A tryptophan on a strand of the target, with a second tryptophan close by, marks this site on a LysR substrate-binding domain-containing protein from Betaproteobacteria.

Target sequence: MRGCDVEPLGAMRYRCVASPQFRARWFVKGMTRAVVRQAPAVVFARKDRLQSDFLLKHFGVPEDGFPRHYVPASDPYMQAIVLGLGWGMLPELQMRDMRERGMVVDLAPTRPVDVALYWHAWKVQSPRMERLSRTLVTQARQLLKGGRA

Starting minibinder, 94 residues: MILLSDRIYDDLSLDEMREIAFEYLARNVSRDPDDTNSGKIPRERDSHFARVAKLFLPEFFRFFPEVDFDDEEKAELFQEIEEQIEEEEEEEEE

The two are predicted to dock like this:
Amino acid sequence: MRGCDVEPLGAMRYRCVASPQFRARWFVKGMTRAVVRQAPAVVFARKDRLQSDFLLKHFGVPEDGFPRHYVPASDPYMQAIVLGLGWGMLPELQMRDMRERGMVVDLAPTRPVDVALYWHAWKVQSPRMERLSRTLVTQARQLLKGGRA
Amino acid sequence: MILLSDRIYDDLSLDEMREIAFEYLARNVSRDPDDTNSGKIPRERDSHFARVAKLFLPEFFRFFPEVDFDDEEKAELFQEIEEQIEEEEEEEEE
Repeated sequence: MRGCDVEPLGAMRYRCVASPQFRARWFVKGMTRAVVRQAPAVVFARKDRLQSDFLLKHFGVPEDGFPRHYVPASDPYMQAIVLGLGWGMLPELQMRDMRERGMVVDLAPTRPVDVALYWHAWKVQSPRMERLSRTLVTQARQLLKGGRA
Repeated sequence: MILLSDRIYDDLSLDEMREIAFEYLARNVSRDPDDTNSGKIPRERDSHFARVAKLFLPEFFRFFPEVDFDDEEKAELFQEIEEQIEEEEEEEEE
């Protein structure tokens, strides 16, 4: 196997988020099957399945069963959620400050989505690159769910 | 001081260093432990890779104070990163 130097990092935890105004308009009584089929989602790319997998798992909504806006860039994606274009999925590590500032709210506090991440070191690396990658793997494991071993 | 590429690595701007570091991070993280083309990212860029790279970018830059690289070693690091990326992009030419 060519990936013998693959190292697990742990999981990036995502939360369903929206602006307070978007929640007040759409999710006053929480997320329900009827509402999620009508409330637009902000989705990063057509191949990004975070929202569709979440909605299928928890509400039985098929992949083509909810409206969405595609915003394929990280800062515009966050901005679209903050401005109320739709609800989305943000890393917990990224959303904490935004939530404290009142810019977003957690729509489903009991339903995080954990995405496992892996480090694939390049096969030929100088000693300096090996030190960089080892440092980054160690630090990522301290930040991610289940990365500390 | 003059490198073989169009880029001059011993005089990188902060934005240039961020771009190179972003590509490094985005190419070395995946959601698939069995990816035999490790380091390669779909051209459309999945939001996971972009978000991961952005979250880990500060950790990349904390590396330099801890390792005590001089300016030449730092330039060689960024050059090595771009050379590895170029080699990955050239695979189709074989």

Every structure and outcome here was predicted, and none was measured. In the starting model, the binder's helix 1 lay against those tryptophans, target W119 and W122, and the next loop paired with their strand. Helices 2 and 3 covered the target helix bearing R128, M129 and L132. Each variant was compared with the template, the best design up to that point. Residues below are the binder's unless marked as the target's.

## Variant 1: positions 25 and 35

L25→V shortened a leucine resting on target W119, and D35→N neutralized a loop residue grazing target H120. The pair appeared inconsequential for predicted binding and was not kept. V25 left the tryptophan and only brushed target L136, while N35 stayed peripheral, suggesting that the leucine's contact was dispensable.

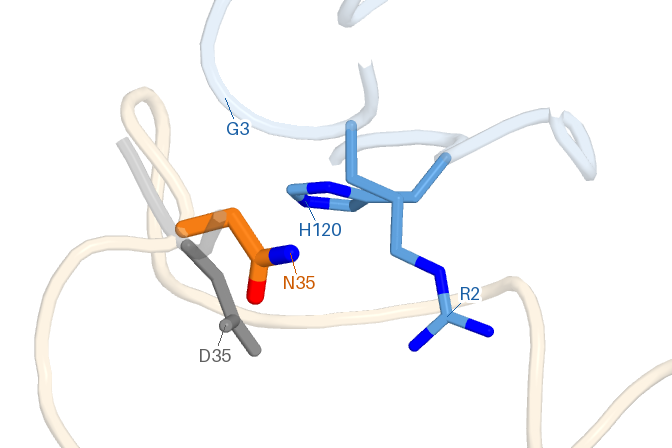
D35→N near target R2, G3 and H120, with the old side chain gray, the new one orange and target residues blue. In every panel, a dashed line is a polar contact in that particular model; the text follows the consensus of the predictions, so the two can differ.

## Variant 2: position 69

F69→L replaced a loop phenylalanine lying against target R128. Following this edit, the binder was predicted to bind more strongly, and it became the template. L69 had no lasting target contact in this model, so the contacts did not explain the gain.

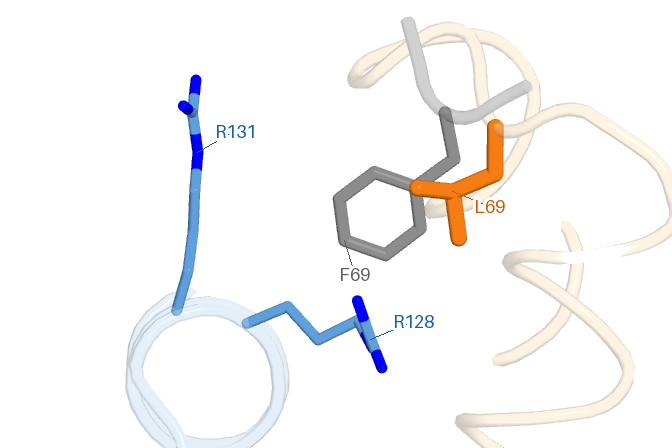
F69→L beside target R128 and R131.

## Variant 3: positions 24, 25, 60 and 88

Y24→E replaced a ring nestled among target W119, W122, M129, L132 and L136. Alongside it, L25→G, F60→L and E88→Q changed residues touching, respectively, target W119, target L132 and L136, and target W122. With these edits, the modelled hold on the target loosened greatly. The binder could not be placed reliably. A charge in a hydrophobic pocket and a glycine in a helix were both plausible causes.

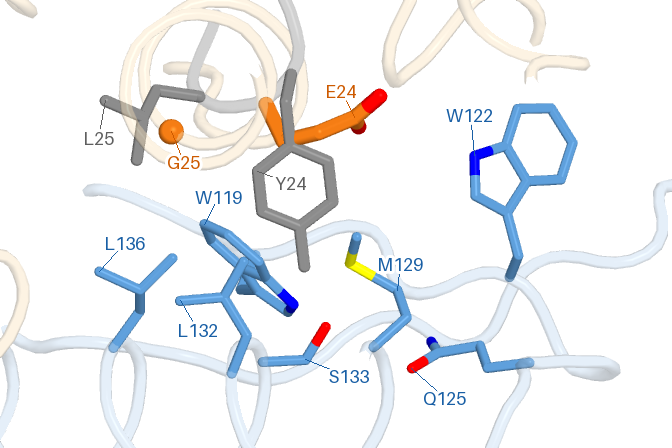
Y24→E and L25→G near target W119, W122, M129 and L136.

## Variant 4: positions 24 and 47

Y24→F removed the hydroxyl from that same ring, and S47→K replaced a helix 2 serine that touched target F44 and hydrogen-bonded to target D48. The pair appeared detrimental to predicted binding. F24 lost contact with target W122, and K47 made no bond to target D48. Either loss may have contributed.

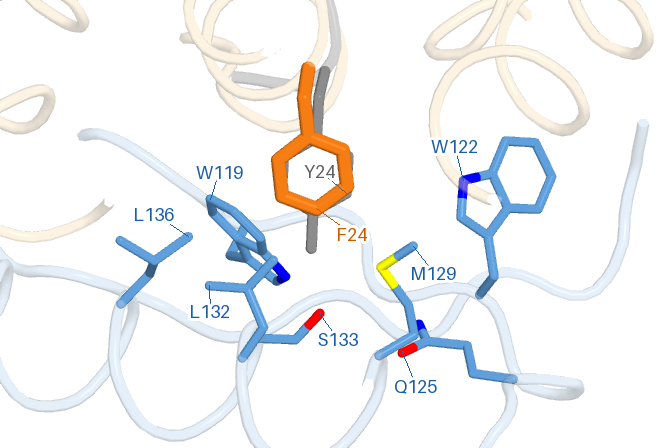
Y24→F among target W119, W122, M129 and L132.

## Variant 5: positions 24, 31, 51 and 81

Y24→K put a charge beside the target tryptophans, and R51→A removed an arginine contacting target Y14, Y77, M89 and P91. R31→E and I81→T altered neighbors of target V115 and M129, respectively. Following these edits, the binder was expected to bind far more weakly. It shifted on the target, and of the edited residues only E31 kept a steady contact. Stripping support from all three helices together was probably too much.

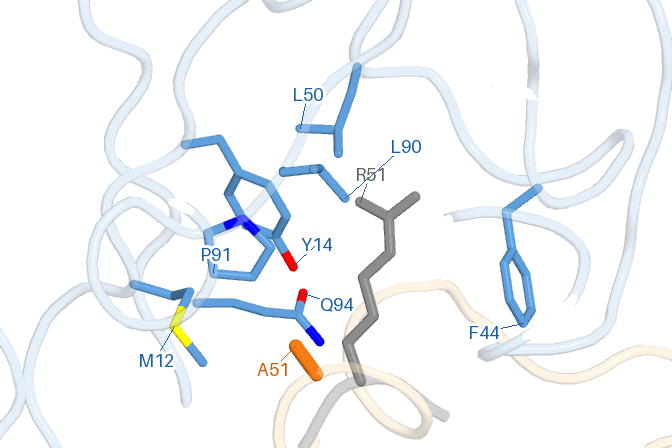
R51→A near target Y14, P91 and Q94.

## Variant 6: position 63

F63→L changed a helix 2 ring lying across target R131, L132 and T135. With this edit, the predicted hold loosened. L63 touched target T135 and Q139, further along the target helix. The broad ring was probably needed to cover target L132 and the aliphatic stem of target R131.

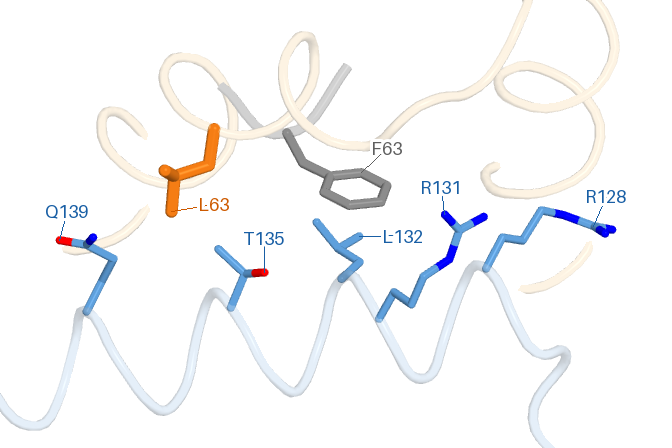
F63→L beside target R131, L132, T135 and Q139.

## Variant 7: positions 31 and 63

R31→K kept a positive charge beside target V115, while F63→H made the ring over target R131 and L132 smaller and polar. The pair appeared highly detrimental to computed binding. K31 retained its contact, but H63 moved to target T135 and Q139, as leucine had. This suggested the same weakness, although the histidine was not tested alone.

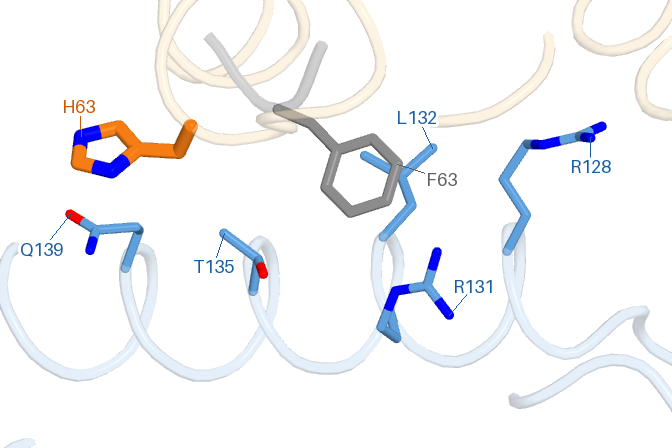
F63→H beside target R131, L132, T135 and Q139.

## Variant 8: positions 30, 45, 52 and 76

S30→V replaced a loop serine hydrogen-bonded to target Y118 and H120, and R45→V changed a loop residue with no regular partner. V52→Y enlarged a neighbor of target L117, and E76→D shortened an acid paired with target R128. Following these edits, predicted binding was far weaker. No dependable binding arrangement emerged. The lost hydroxyl, crowding by tyrosine or the acid's shorter reach could each have mattered.

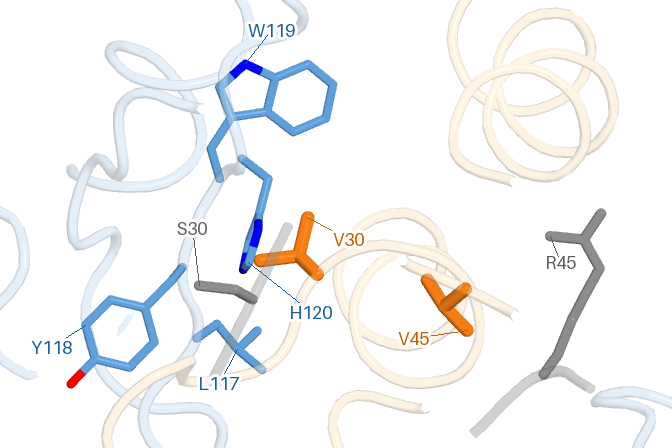
S30→V and R45→V, shown with target L117, Y118, W119 and H120.

## Variant 9: positions 34 and 73

D34→Q changed a loop residue free of steady contact, and E73→W replaced a helix 3 glutamate skimming target R128. With these edits, the modelled hold was essentially unchanged, and the template stayed. W73 leaned on target R128, but L77 lost target M129 and L132, so gains and losses may have cancelled.

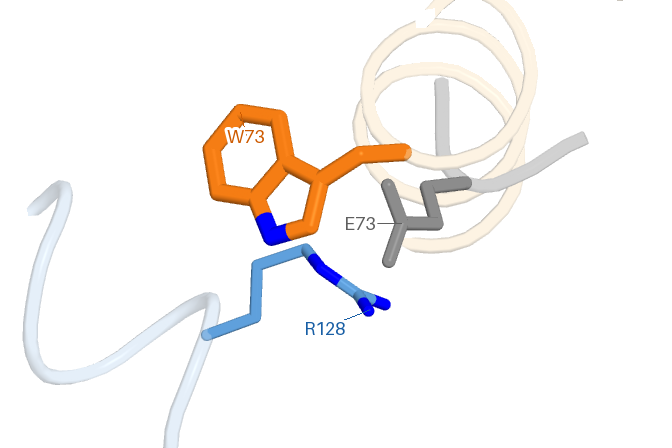
E73→W next to target R128.

## Variant 10: position 81

I81→L moved the branch point of a helix 3 side chain resting on target M129. The edit appeared strongly detrimental to predicted binding. L81 still touched the methionine, while elsewhere E73 gained a salt bridge to target R128 and S47 lost its bond to target D48. These changes hardly explained so large a drop, which may have reflected a need for isoleucine's exact shape.

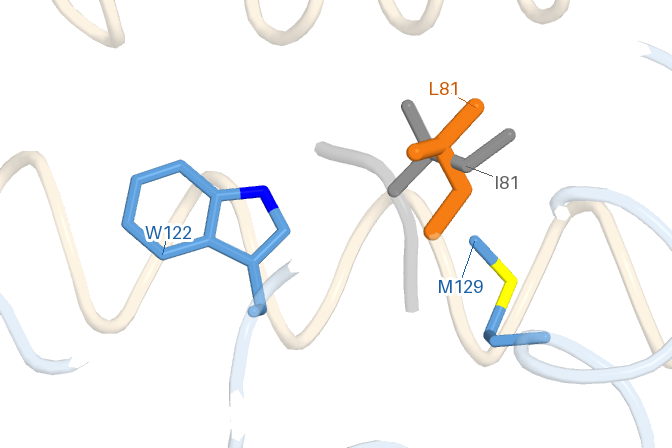
I81→L beside target W122 and M129.

## Variant 11: positions 28 and 36

N28→R lengthened a helix 1 residue that touched target W119 and shared a backbone hydrogen bond with target H120. T36→S trimmed a loop residue without a steady partner. Following these edits, the binder was predicted to bind more strongly, and both entered the template. R28 kept the old contacts, reached target W122 and bonded further to the backbone of target H120. Nearby, S38 engaged target C4 and H120. Arginine's long chain and flat tip suit tryptophan rings, though a resettled loop may also have helped.

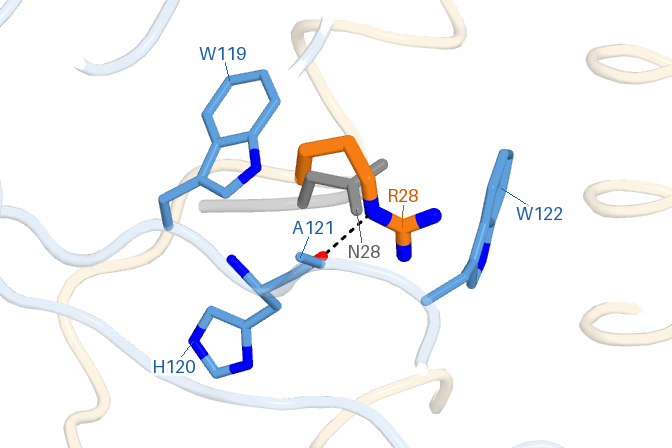
N28→R beside target W119, H120 and W122.

## Variant 12: positions 25, 28, 38 and 88

L25→D placed an acid by target W119, and R28→Y replaced the arginine spanning both target tryptophans. S38→A and E88→Y changed hydrogen-bond partners of target H120 and W122, respectively. With these edits, the computed hold loosened sharply. The binder's position became uncertain, perhaps because the tryptophan patch could not accommodate a new charge and extra rings together.

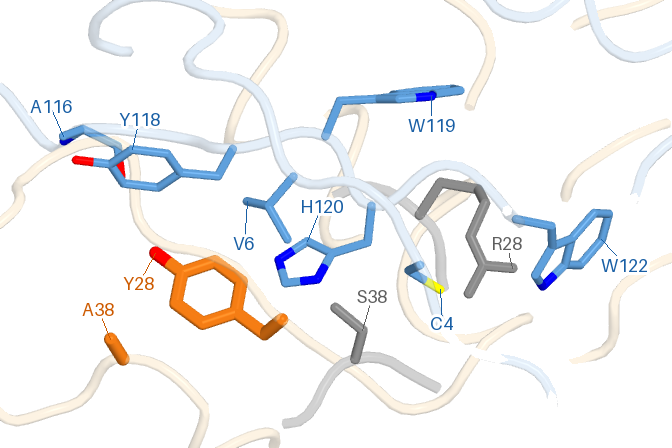
R28→Y and S38→A near target C4, W119, H120 and W122, with the variant laid onto the template's pose.

## Variant 13: positions 24, 38, 47 and 56

Y24→F returned at the ring touching target W119, W122 and M129. S38→E replaced a partner of target C4 and H120, S47→Q a partner of target F44 and D48, and F56→L a ring against target A140, L143 and L144. The set appeared beneficial to predicted binding and was carried forward.

F24 kept its neighbors, Q47 both lay against and hydrogen-bonded to target D48, L56 met target Q139 and A140, and E38 disengaged. Glutamine's reach may have helped, but no edit was isolated. Y24→F had now accompanied both a loss and a gain, suggesting that its context mattered.

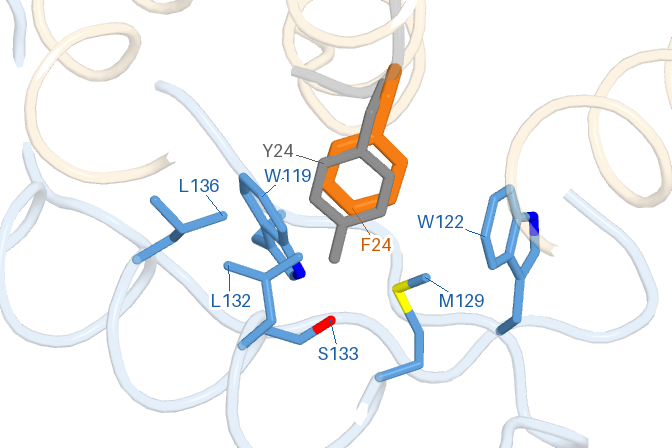
Y24→F among target W119, W122 and M129.

## Variant 14: positions 24, 73, 81 and 92

F24→I removed the ring beside the target tryptophans, and E73→L removed an acid bridging to target R128. I81→K brought a charge to target M129, and E92→Y changed a residue grazing target M1. Following these edits, modelled binding was much weaker. The binder shifted, I24 traded target W119 and M129 for target L132 and L136, and L73 lay on target R128 and L132. Neither K81 nor Y92 held a contact. Losing cover over target M129 was one likely cost.

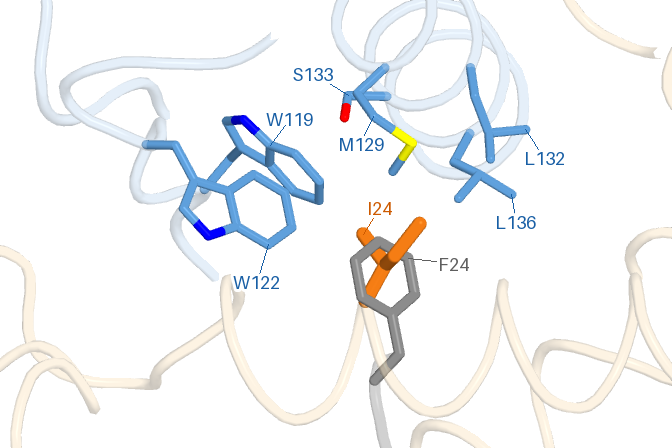
F24→I among target W119, W122, M129 and L132.

## Variant 15: position 29

V29→I added one carbon to a loop valine tucked against target L117 and W119. With this edit, the predicted hold loosened greatly. I29 kept both neighbors and reached target L9, but F24 and R28 lost target W122. The extra bulk probably nudged helix 1 out of place.

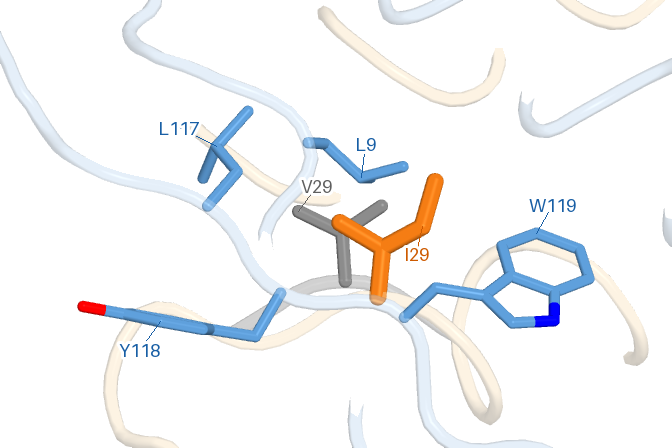
V29→I near target L9, L117 and W119.

## Variant 16: positions 22 and 59

F22→E changed a helix 1 residue outside the interface, and E59→A shortened a helix 2 neighbor of target Q139. The pair appeared detrimental to computed binding. A59 kept its contact, but F24 lost target W119 and E73 lost target R128. The cause may have been indirect, such as altered packing within the binder.

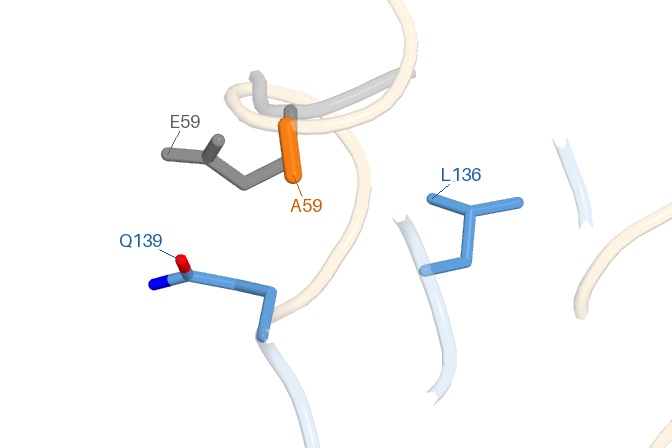
E59→A beside target L136 and Q139.

## Variant 17: position 53

A53→I enlarged a helix 2 alanine that had no stable contact with the target. Following this edit, the binder was expected to bind far more weakly. I53 found no partner either, while R51 lost target Y77 and L56 lost target Q139. A bulky, branched side chain may have disturbed the seating of this helix.

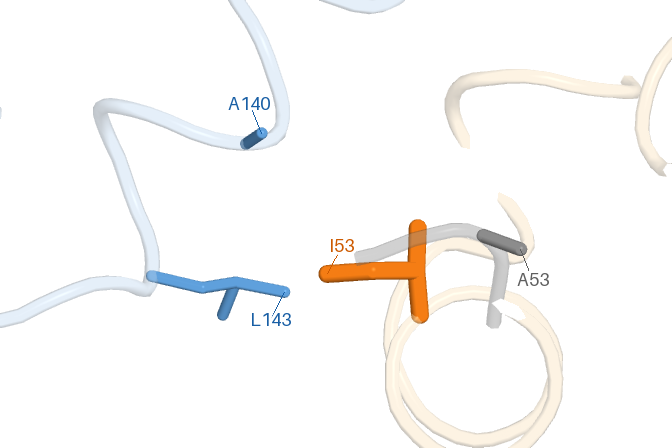
A53→I near target A140 and L143, with the old binder laid onto the new pose.

## Variant 18: positions 50 and 63

A50→V enlarged a helix 2 alanine brushing target S74, and F63→R replaced the ring on target R131 and L132. With these edits, the modelled hold loosened markedly. V50 remained marginal, and R63 touched only target T135. Like leucine and histidine, arginine left the phenylalanine's patch uncovered, a likely cost, although valine may have shared the blame.

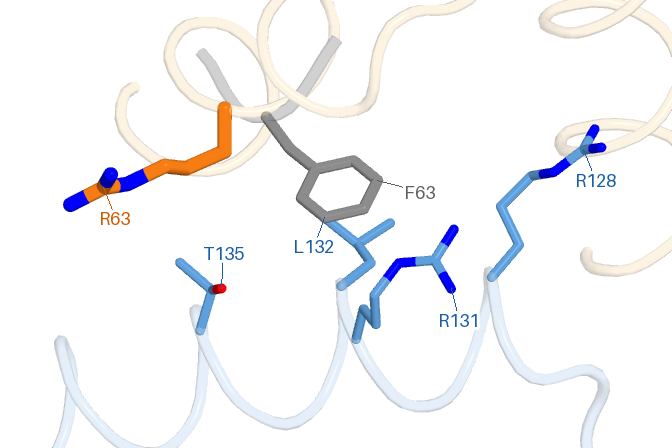
F63→R beside target R128, R131, L132 and T135.

## The final design and what the target favored

Variant 13 was the best design, predicted to bind far better than the start. It carried Y24→F, N28→R, T36→S, S38→E, S47→Q, F56→L and F69→L.

Final sequence: MILLSDRIYDDLSLDEMREIAFEFLARRVSRDPDDSNEGKIPRERDQHFARVAKLLLPEFFRFFPEVDLDDEEKAELFQEIEEQIEEEEEEEEE

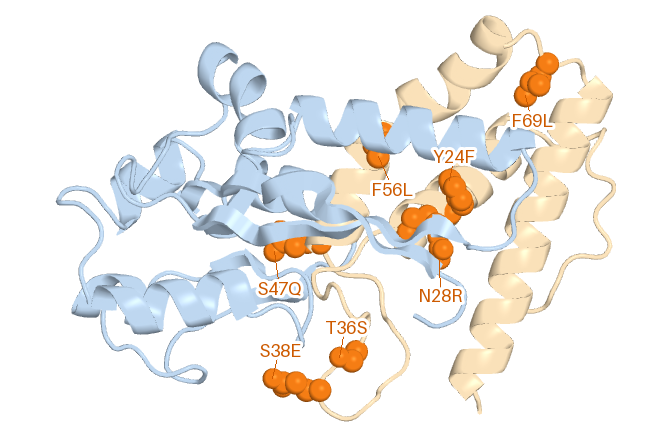
The final complex, with the target pale blue, the binder pale orange and side chains that differ from the start as orange spheres.

Around target W119 and W122, the predictions favored an aromatic ring at binder position 24, arginine at 28 and valine at 29, with S30 bonded along the target strand. Against the neighboring target helix, they favored phenylalanine at 63 and isoleucine at 81, with leucine in the loop at 69. Single edits supported the choices at 29, 63, 69 and 81, while the others rested on combinations. Polar contacts completed the best model: Q47 with target D48, R51 with target Q94, and E73 and E76 with target R128.

The predictions disfavored variants that put charges at hydrophobic positions 24, 25, 63 or 81, or added bulk at 53. Shape counted as well as hydrophobicity, since even V29→I and I81→L carried large predicted costs.